Interviewer: This site combines the exposed edge of a strand, whose backbone needs hydrogen-bond partners, with a greasy helix face. How can a small protein satisfy both? The target is a DUF6894 domain-containing protein from Methylobacterium.

Target sequence: MRSRRLSIGAVMPRYFFHVFDSDACHDHEGKELPNWQAAQVVAILHMGTILQNNAAEISVGDDWHMDVMNETGILLFRLDFSIVRSAILDQISNKYIYLDSNNKDL

Starting 80-residue minibinder: MLYIKFKMTMAPPDDDDPEALKELAEAYIKLFRALLKVLEHFKDASDEDKKFLAKQFKKFAKEFEKLVEEAEAREKARNH

Computed backbone of the complex, before any changes:
Amino acid sequence: MRSRRLSIGAVMPRYFFHVFDSDACHDHEGKELPNWQAAQVVAILHMGTILQNNAAEISVGDDWHMDVMNETGILLFRLDFSIVRSAILDQISNKYIYLDSNNKDL
Amino acid sequence: MLYIKFKMTMAPPDDDDPEALKELAEAYIKLFRALLKVLEHFKDASDEDKKFLAKQFKKFAKEFEKLVEEAEAREKARNH
């Protein structure tokens, strides 16, 4: 039988940021962050860096995502990015950006 | 015509930390600025598509700028 002890100093959760385009780039190091909101900030900043660094190589039809996982391997959230040409959207209301934040669609 | 699909699940809404909300909003502002730079490199996109997408990215950035301004107003309690 063992009792658990909190160590001196807080133990922060660790989050892993896996990027998937044509190849998978698994994050083996992770980053210690205080909460889920901090992980969202890091993910969005990382997405911006990837987009900026690869801007000349991004093209219509590219599809990639980032999976953010905790230490136990649970998928916490995913960012999806793609650029799509749509014939149906060209006919009706042809210029949508889709952001799914649970409150915004269309 | 071009259509950007970006999808993310947001954090639960009961976080009353204005500094955390400000950091999130600033991250989104930087994301939309990066997307504007991506548009500069799209050689096969029409000028019309680029103008539409740039307008949308600027619109979203302005929405997040309002959140930053609101968070900063709350912090001014120490500054008269």

Designer: The starting binder pairs its strand with that edge and lays its first helix against the target's helix. All structures and binding effects here are computed, and none is measured.

Interviewer: Every substitution is in the binder. The first trial makes L31A in the first helix and F52M in the second. L31 touches target I44 and M47, and F52 touches target K95.

Designer: Predicted affinity falls sharply, and no reliable complex emerges. Alanine probably leaves a hydrophobic gap, though F52M may contribute.

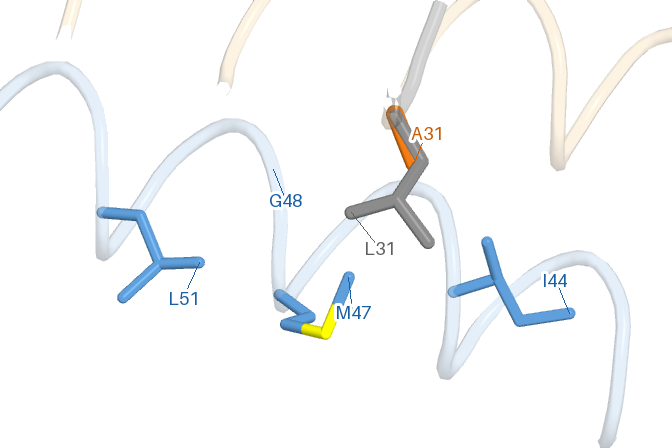
Binder L31A near target I44, M47, G48 and L51, with the old side chain gray, the new one orange and target residues blue. In every panel, a dashed line is a polar contact in that particular model; the text goes by what most predictions agree on, which may be fewer bonds.

Interviewer: What about I4F, D49S and Q56S? Strand residue I4 meets target F81 and Y98, D49 grazes target K95, and Q56 touches target I97.

Designer: They are expected to hurt. F4 contacts target I83 instead, and neither serine holds a contact. The larger ring may disturb the strand's seating.

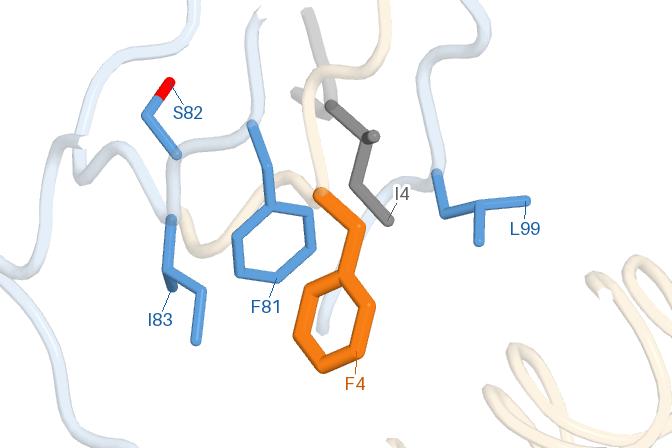
I4F beside target F81, S82, I83 and L99.

Interviewer: Next come F6I, P12V and Y28F. F6 lies against target M47, L79 and L99, loop residue P12 brushes target Q37, and Y28 touches target I44.

Designer: Predicted affinity holds about level. I6 switches to target I97, V12 has no steady partner, and F28 keeps target I44, suggesting the tyrosine hydroxyl is dispensable.

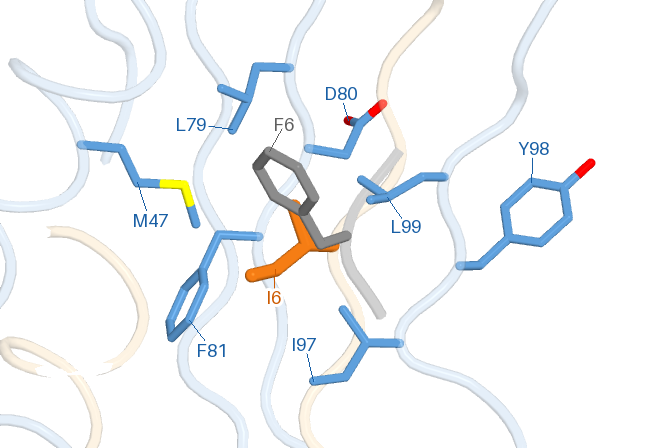
F6I near target M47, L79, I97 and L99.

Interviewer: And D15N, D44E and E48P? Only loop residue D44 reaches the target, faintly, at R85.

Designer: The score scarcely moves. The longer E44 touches target S59 and hydrogen-bonds to the backbone of target V60, without evident benefit. The starting design remains the current lead.

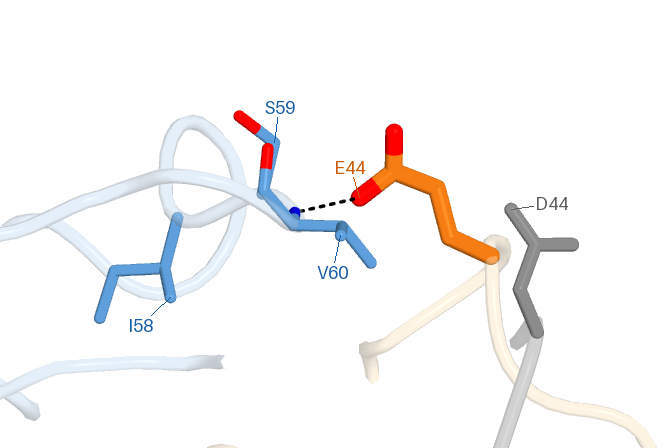
D44E alongside target I58, S59 and V60.

Interviewer: T9V and P12G alter the loop after the strand. T9 skims target Q40, F77 and R78, and P12 skims target Q37.

Designer: The pair is inferior by the score. V9 contacts target F77 and N102, but binder F6 and M8 lose target L79 and F77, respectively. Glycine may loosen the loop.

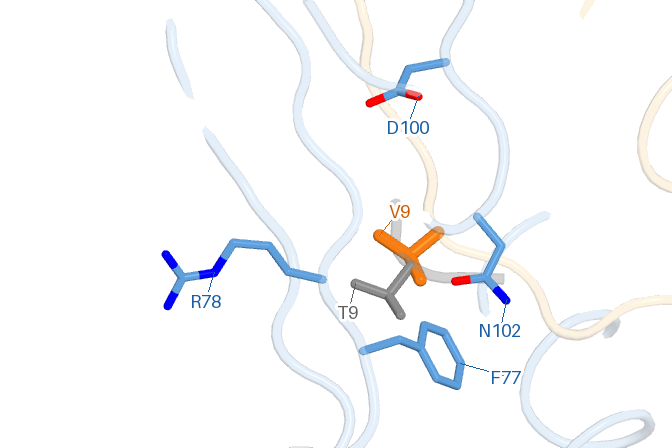
T9V with target F77, R78, D100 and N102.

Interviewer: How do F6P, F52V and F57M fare? F6 has its hydrophobic contacts and a backbone bond to target Y98, while F52 and F57 touch target K95 and I97.

Designer: They are expected to hurt badly, leaving the binder's placement uncertain. Proline lacks an amide hydrogen and likely disrupts strand pairing, though losing the other rings could also matter.

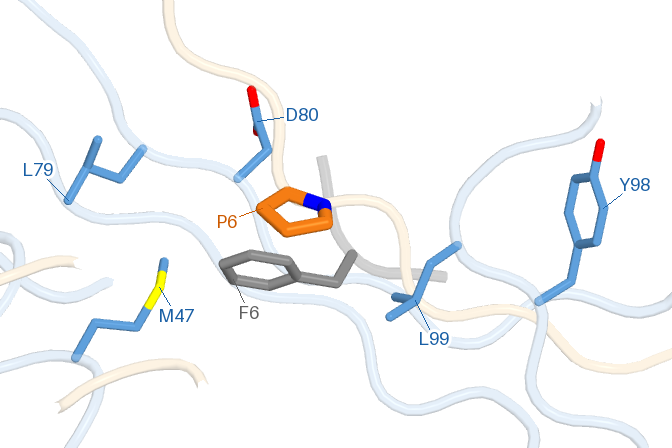
F6P near target M47, L79, D80, Y98 and L99.

Interviewer: Take A27M and A34N, in the first helix. A27 faces target V41, I44 and L45, and A34 faces target G48.

Designer: Predicted affinity falls steeply, with no dependable complex. These helices approach closely, so either larger side chain might force them apart.

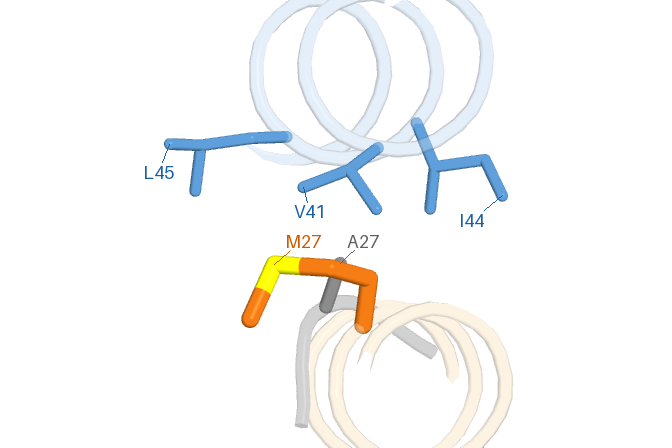
A27M opposite target V41, I44 and L45.

Interviewer: On that same helix, K30 touches target L45. What does K30F do?

Designer: Predicted affinity rises, and this becomes the current lead. F30 spans target L45, G48 and T49. A flat ring probably covers that exposed surface better than a flexible, charged lysine.

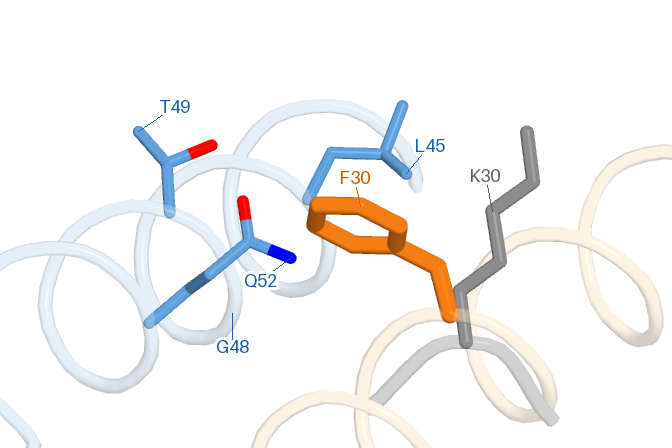
K30F beside target L45, G48, T49 and Q52.

Interviewer: Now F6Y, L35Y and L53F. F6 contacts target M47, L79 and L99, L35 contacts target L51, and L53 has no steady partner.

Designer: The combination is expected to hurt. Y35 adds target F81, but Y6 merely grazes target D80. Its hydroxyl may suit the greasy patch poorly.

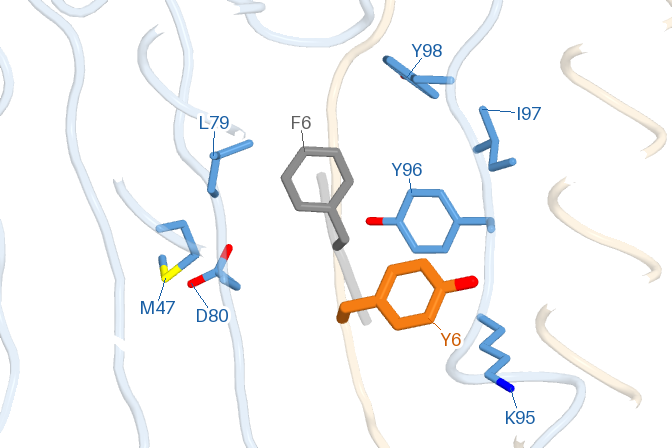
F6Y near target M47, L79, D80 and Y98.

Interviewer: What of T9Y alone? In the current lead, T9's backbone hydrogen-bonds to target Q40.

Designer: Predicted affinity is essentially unchanged. Y9 pairs its backbone with target R78, while binder M8 loses target F77, perhaps an even trade.

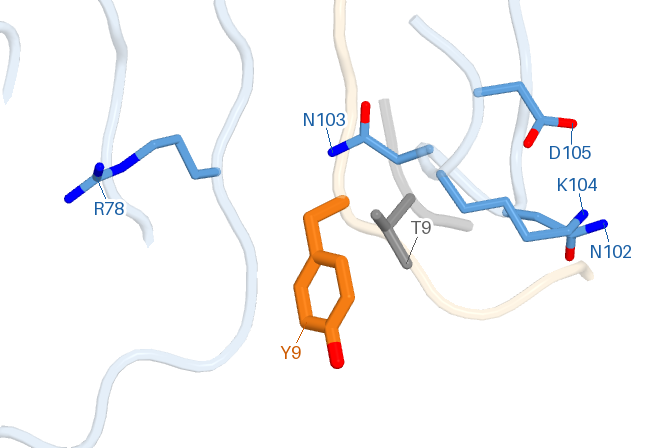
T9Y with target R78, N102, N103, K104 and D105.

Interviewer: Consider M1N and F42L. M1 meets target S86 and D90, and loop residue F42 covers target I58, S59, V60 and I83.

Designer: This design is superior by the score and becomes the current lead, retaining F30. N1 keeps the backbone pairing with target S86 and hydrogen-bonds to target D90. L42 keeps target S59 and V60, and binder L2 gains target V60. A polar terminus or a roomier fit could be responsible.

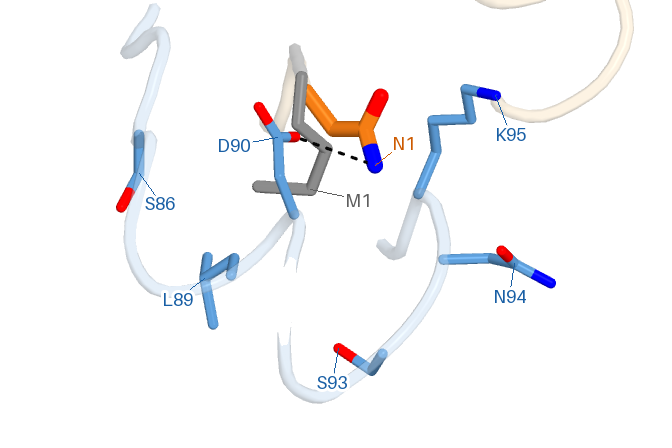
M1N near target S86, L89, D90 and K95.

Interviewer: Then L2I and F52Y? L2 touches target V60 and I83, and F52 touches target K95 and Y96.

Designer: They are expected to make little difference. I2 contacts target V60 and R85, and Y52 shifts to target I97. Similar side chains seem interchangeable here.

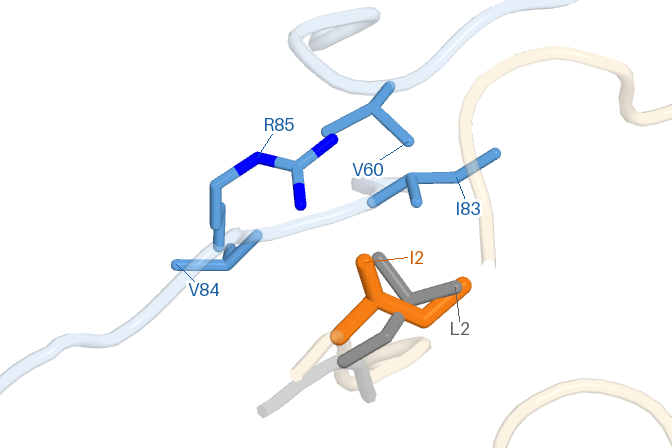
L2I beside target V60, I83, V84 and R85.

Interviewer: Of the residues changed by E19Y, A27W and R78Q, only A27 has steady contacts, with target I44 and L45. What happens?

Designer: The design is far inferior by the score and has no trustworthy placement. As with methionine, crowding at position 27 is plausible, though neither substitution appears alone.

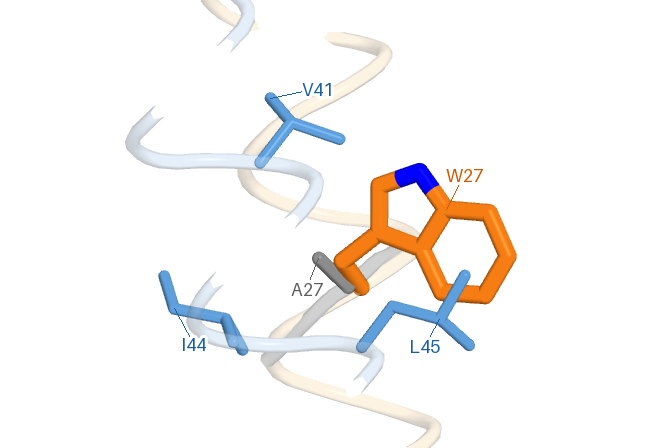
A27W facing target V41, I44 and L45.

Interviewer: And A34Y, V38L and R78W? A34 meets target G48 and Q52, V38 meets target L51, A55 and I58, and binder R78 has no partner.

Designer: Predicted affinity falls a long way, and no convincing complex forms. Target G48 lacks a side chain, allowing a close approach that tyrosine would likely obstruct. Leucine may add crowding.

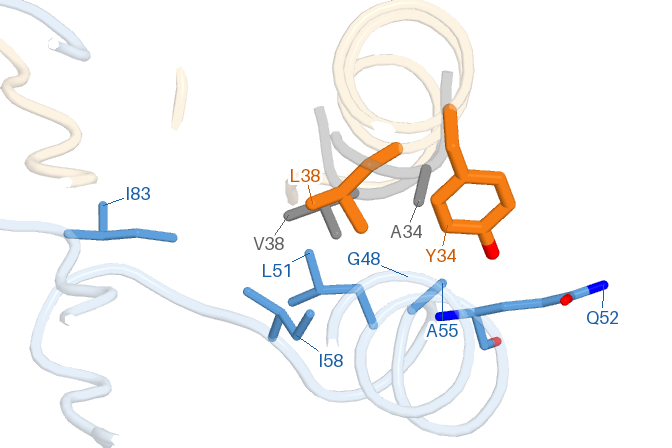
V38L and A34Y near target G48, L51, Q52, A55 and I58.

Interviewer: Loop residue A45 only brushes target R85. How about A45Y?

Designer: That is expected to hurt. Y45 finds no steady partner, and binder D44 loses its hydrogen bond to target V60's backbone. Despite contacts gained elsewhere, the ring may unsettle this loop.

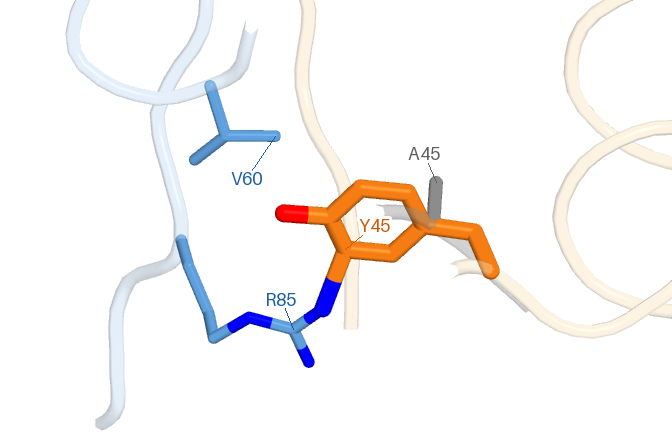
A45Y near target V60 and R85.

Interviewer: Next are F32L, D49E and L53W. F32 now lacks steady target contact, D49 forms a salt bridge with target K95, and L53 grazes target Y96 and I97.

Designer: Predicted affinity rises, making this the current lead. E49 bridges to target R85 instead, and binder L35 gains target F81, although F6 and K7 lose contacts around target Y98 to D100. Glutamate's reach may help, but L32 and W53 hold no target contacts, so the cause stays unresolved.

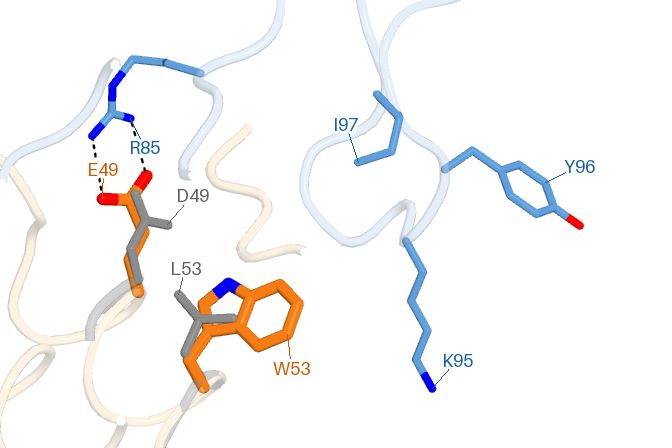
D49E and L53W with target R85, K95, Y96 and I97.

Interviewer: What about K7L, T9V and Y28L? K7 and T9 pair their backbones with target D80 and R78, T9's hydroxyl also bonds to target R78's backbone, and Y28 touches target I44.

Designer: Together they are expected to hurt severely, and no reliable arrangement appears. Valine cannot make that hydroxyl bond, but T9Y is tolerated in an earlier design, so the other substitutions may share responsibility.

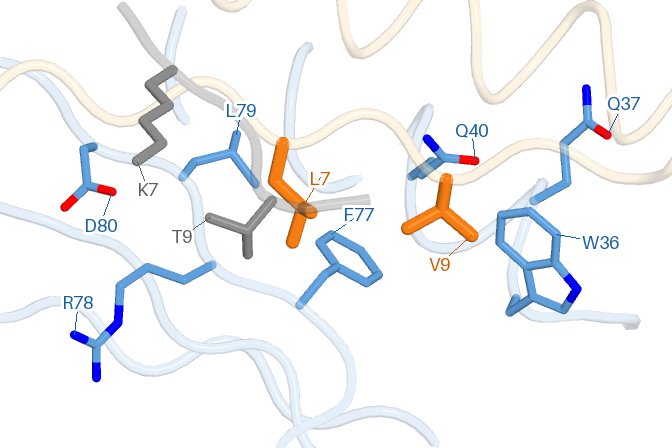
K7L and T9V, laid onto the earlier design's pose, near target F77, R78, L79 and D80.

Interviewer: Which design comes out best?

Designer: The one carrying M1N, K30F, F32L, F42L, D49E and L53W. It is far superior to the start by the score, with a confidently predicted interface.

Final sequence: NLYIKFKMTMAPPDDDDPEALKELAEAYIFLLRALLKVLEHLKDASDEEKKFWAKQFKKFAKEFEKLVEEAEAREKARNH

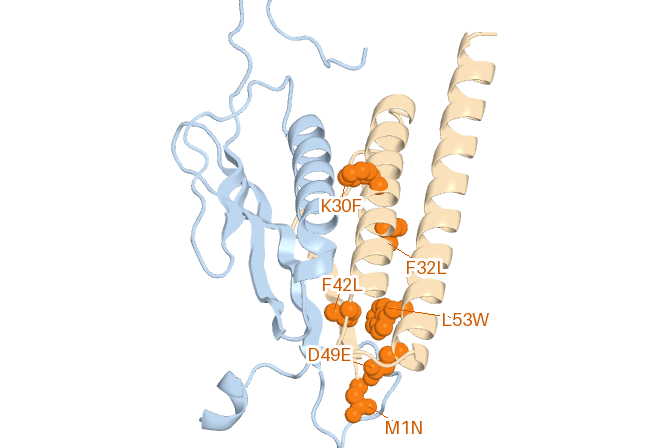
The final complex, with the target pale blue, the binder pale orange and side chains differing from the start as orange spheres.

Interviewer: So what does this target want?

Designer: The predictions favor a strand whose positions 1, 3, 5, 7 and 9 pair with target S86, V84, S82, D80 and R78. Hydrophobic binder residues at 4, 6 and 8 cover target I83, M47, L79 and F77.

On the first helix, they favor alanines at 27 and 34, an aromatic ring at 30, and hydrophobic L31, L35 and V38 along target I44 to I58. At the rim, the best design has binder L42 against target V60 and E49 opposite target R85.

They argue against proline in the strand, shrinking position 31, and bulk at 27, 34 or 45. Of these warnings, only the one at 45 rests on a lone substitution.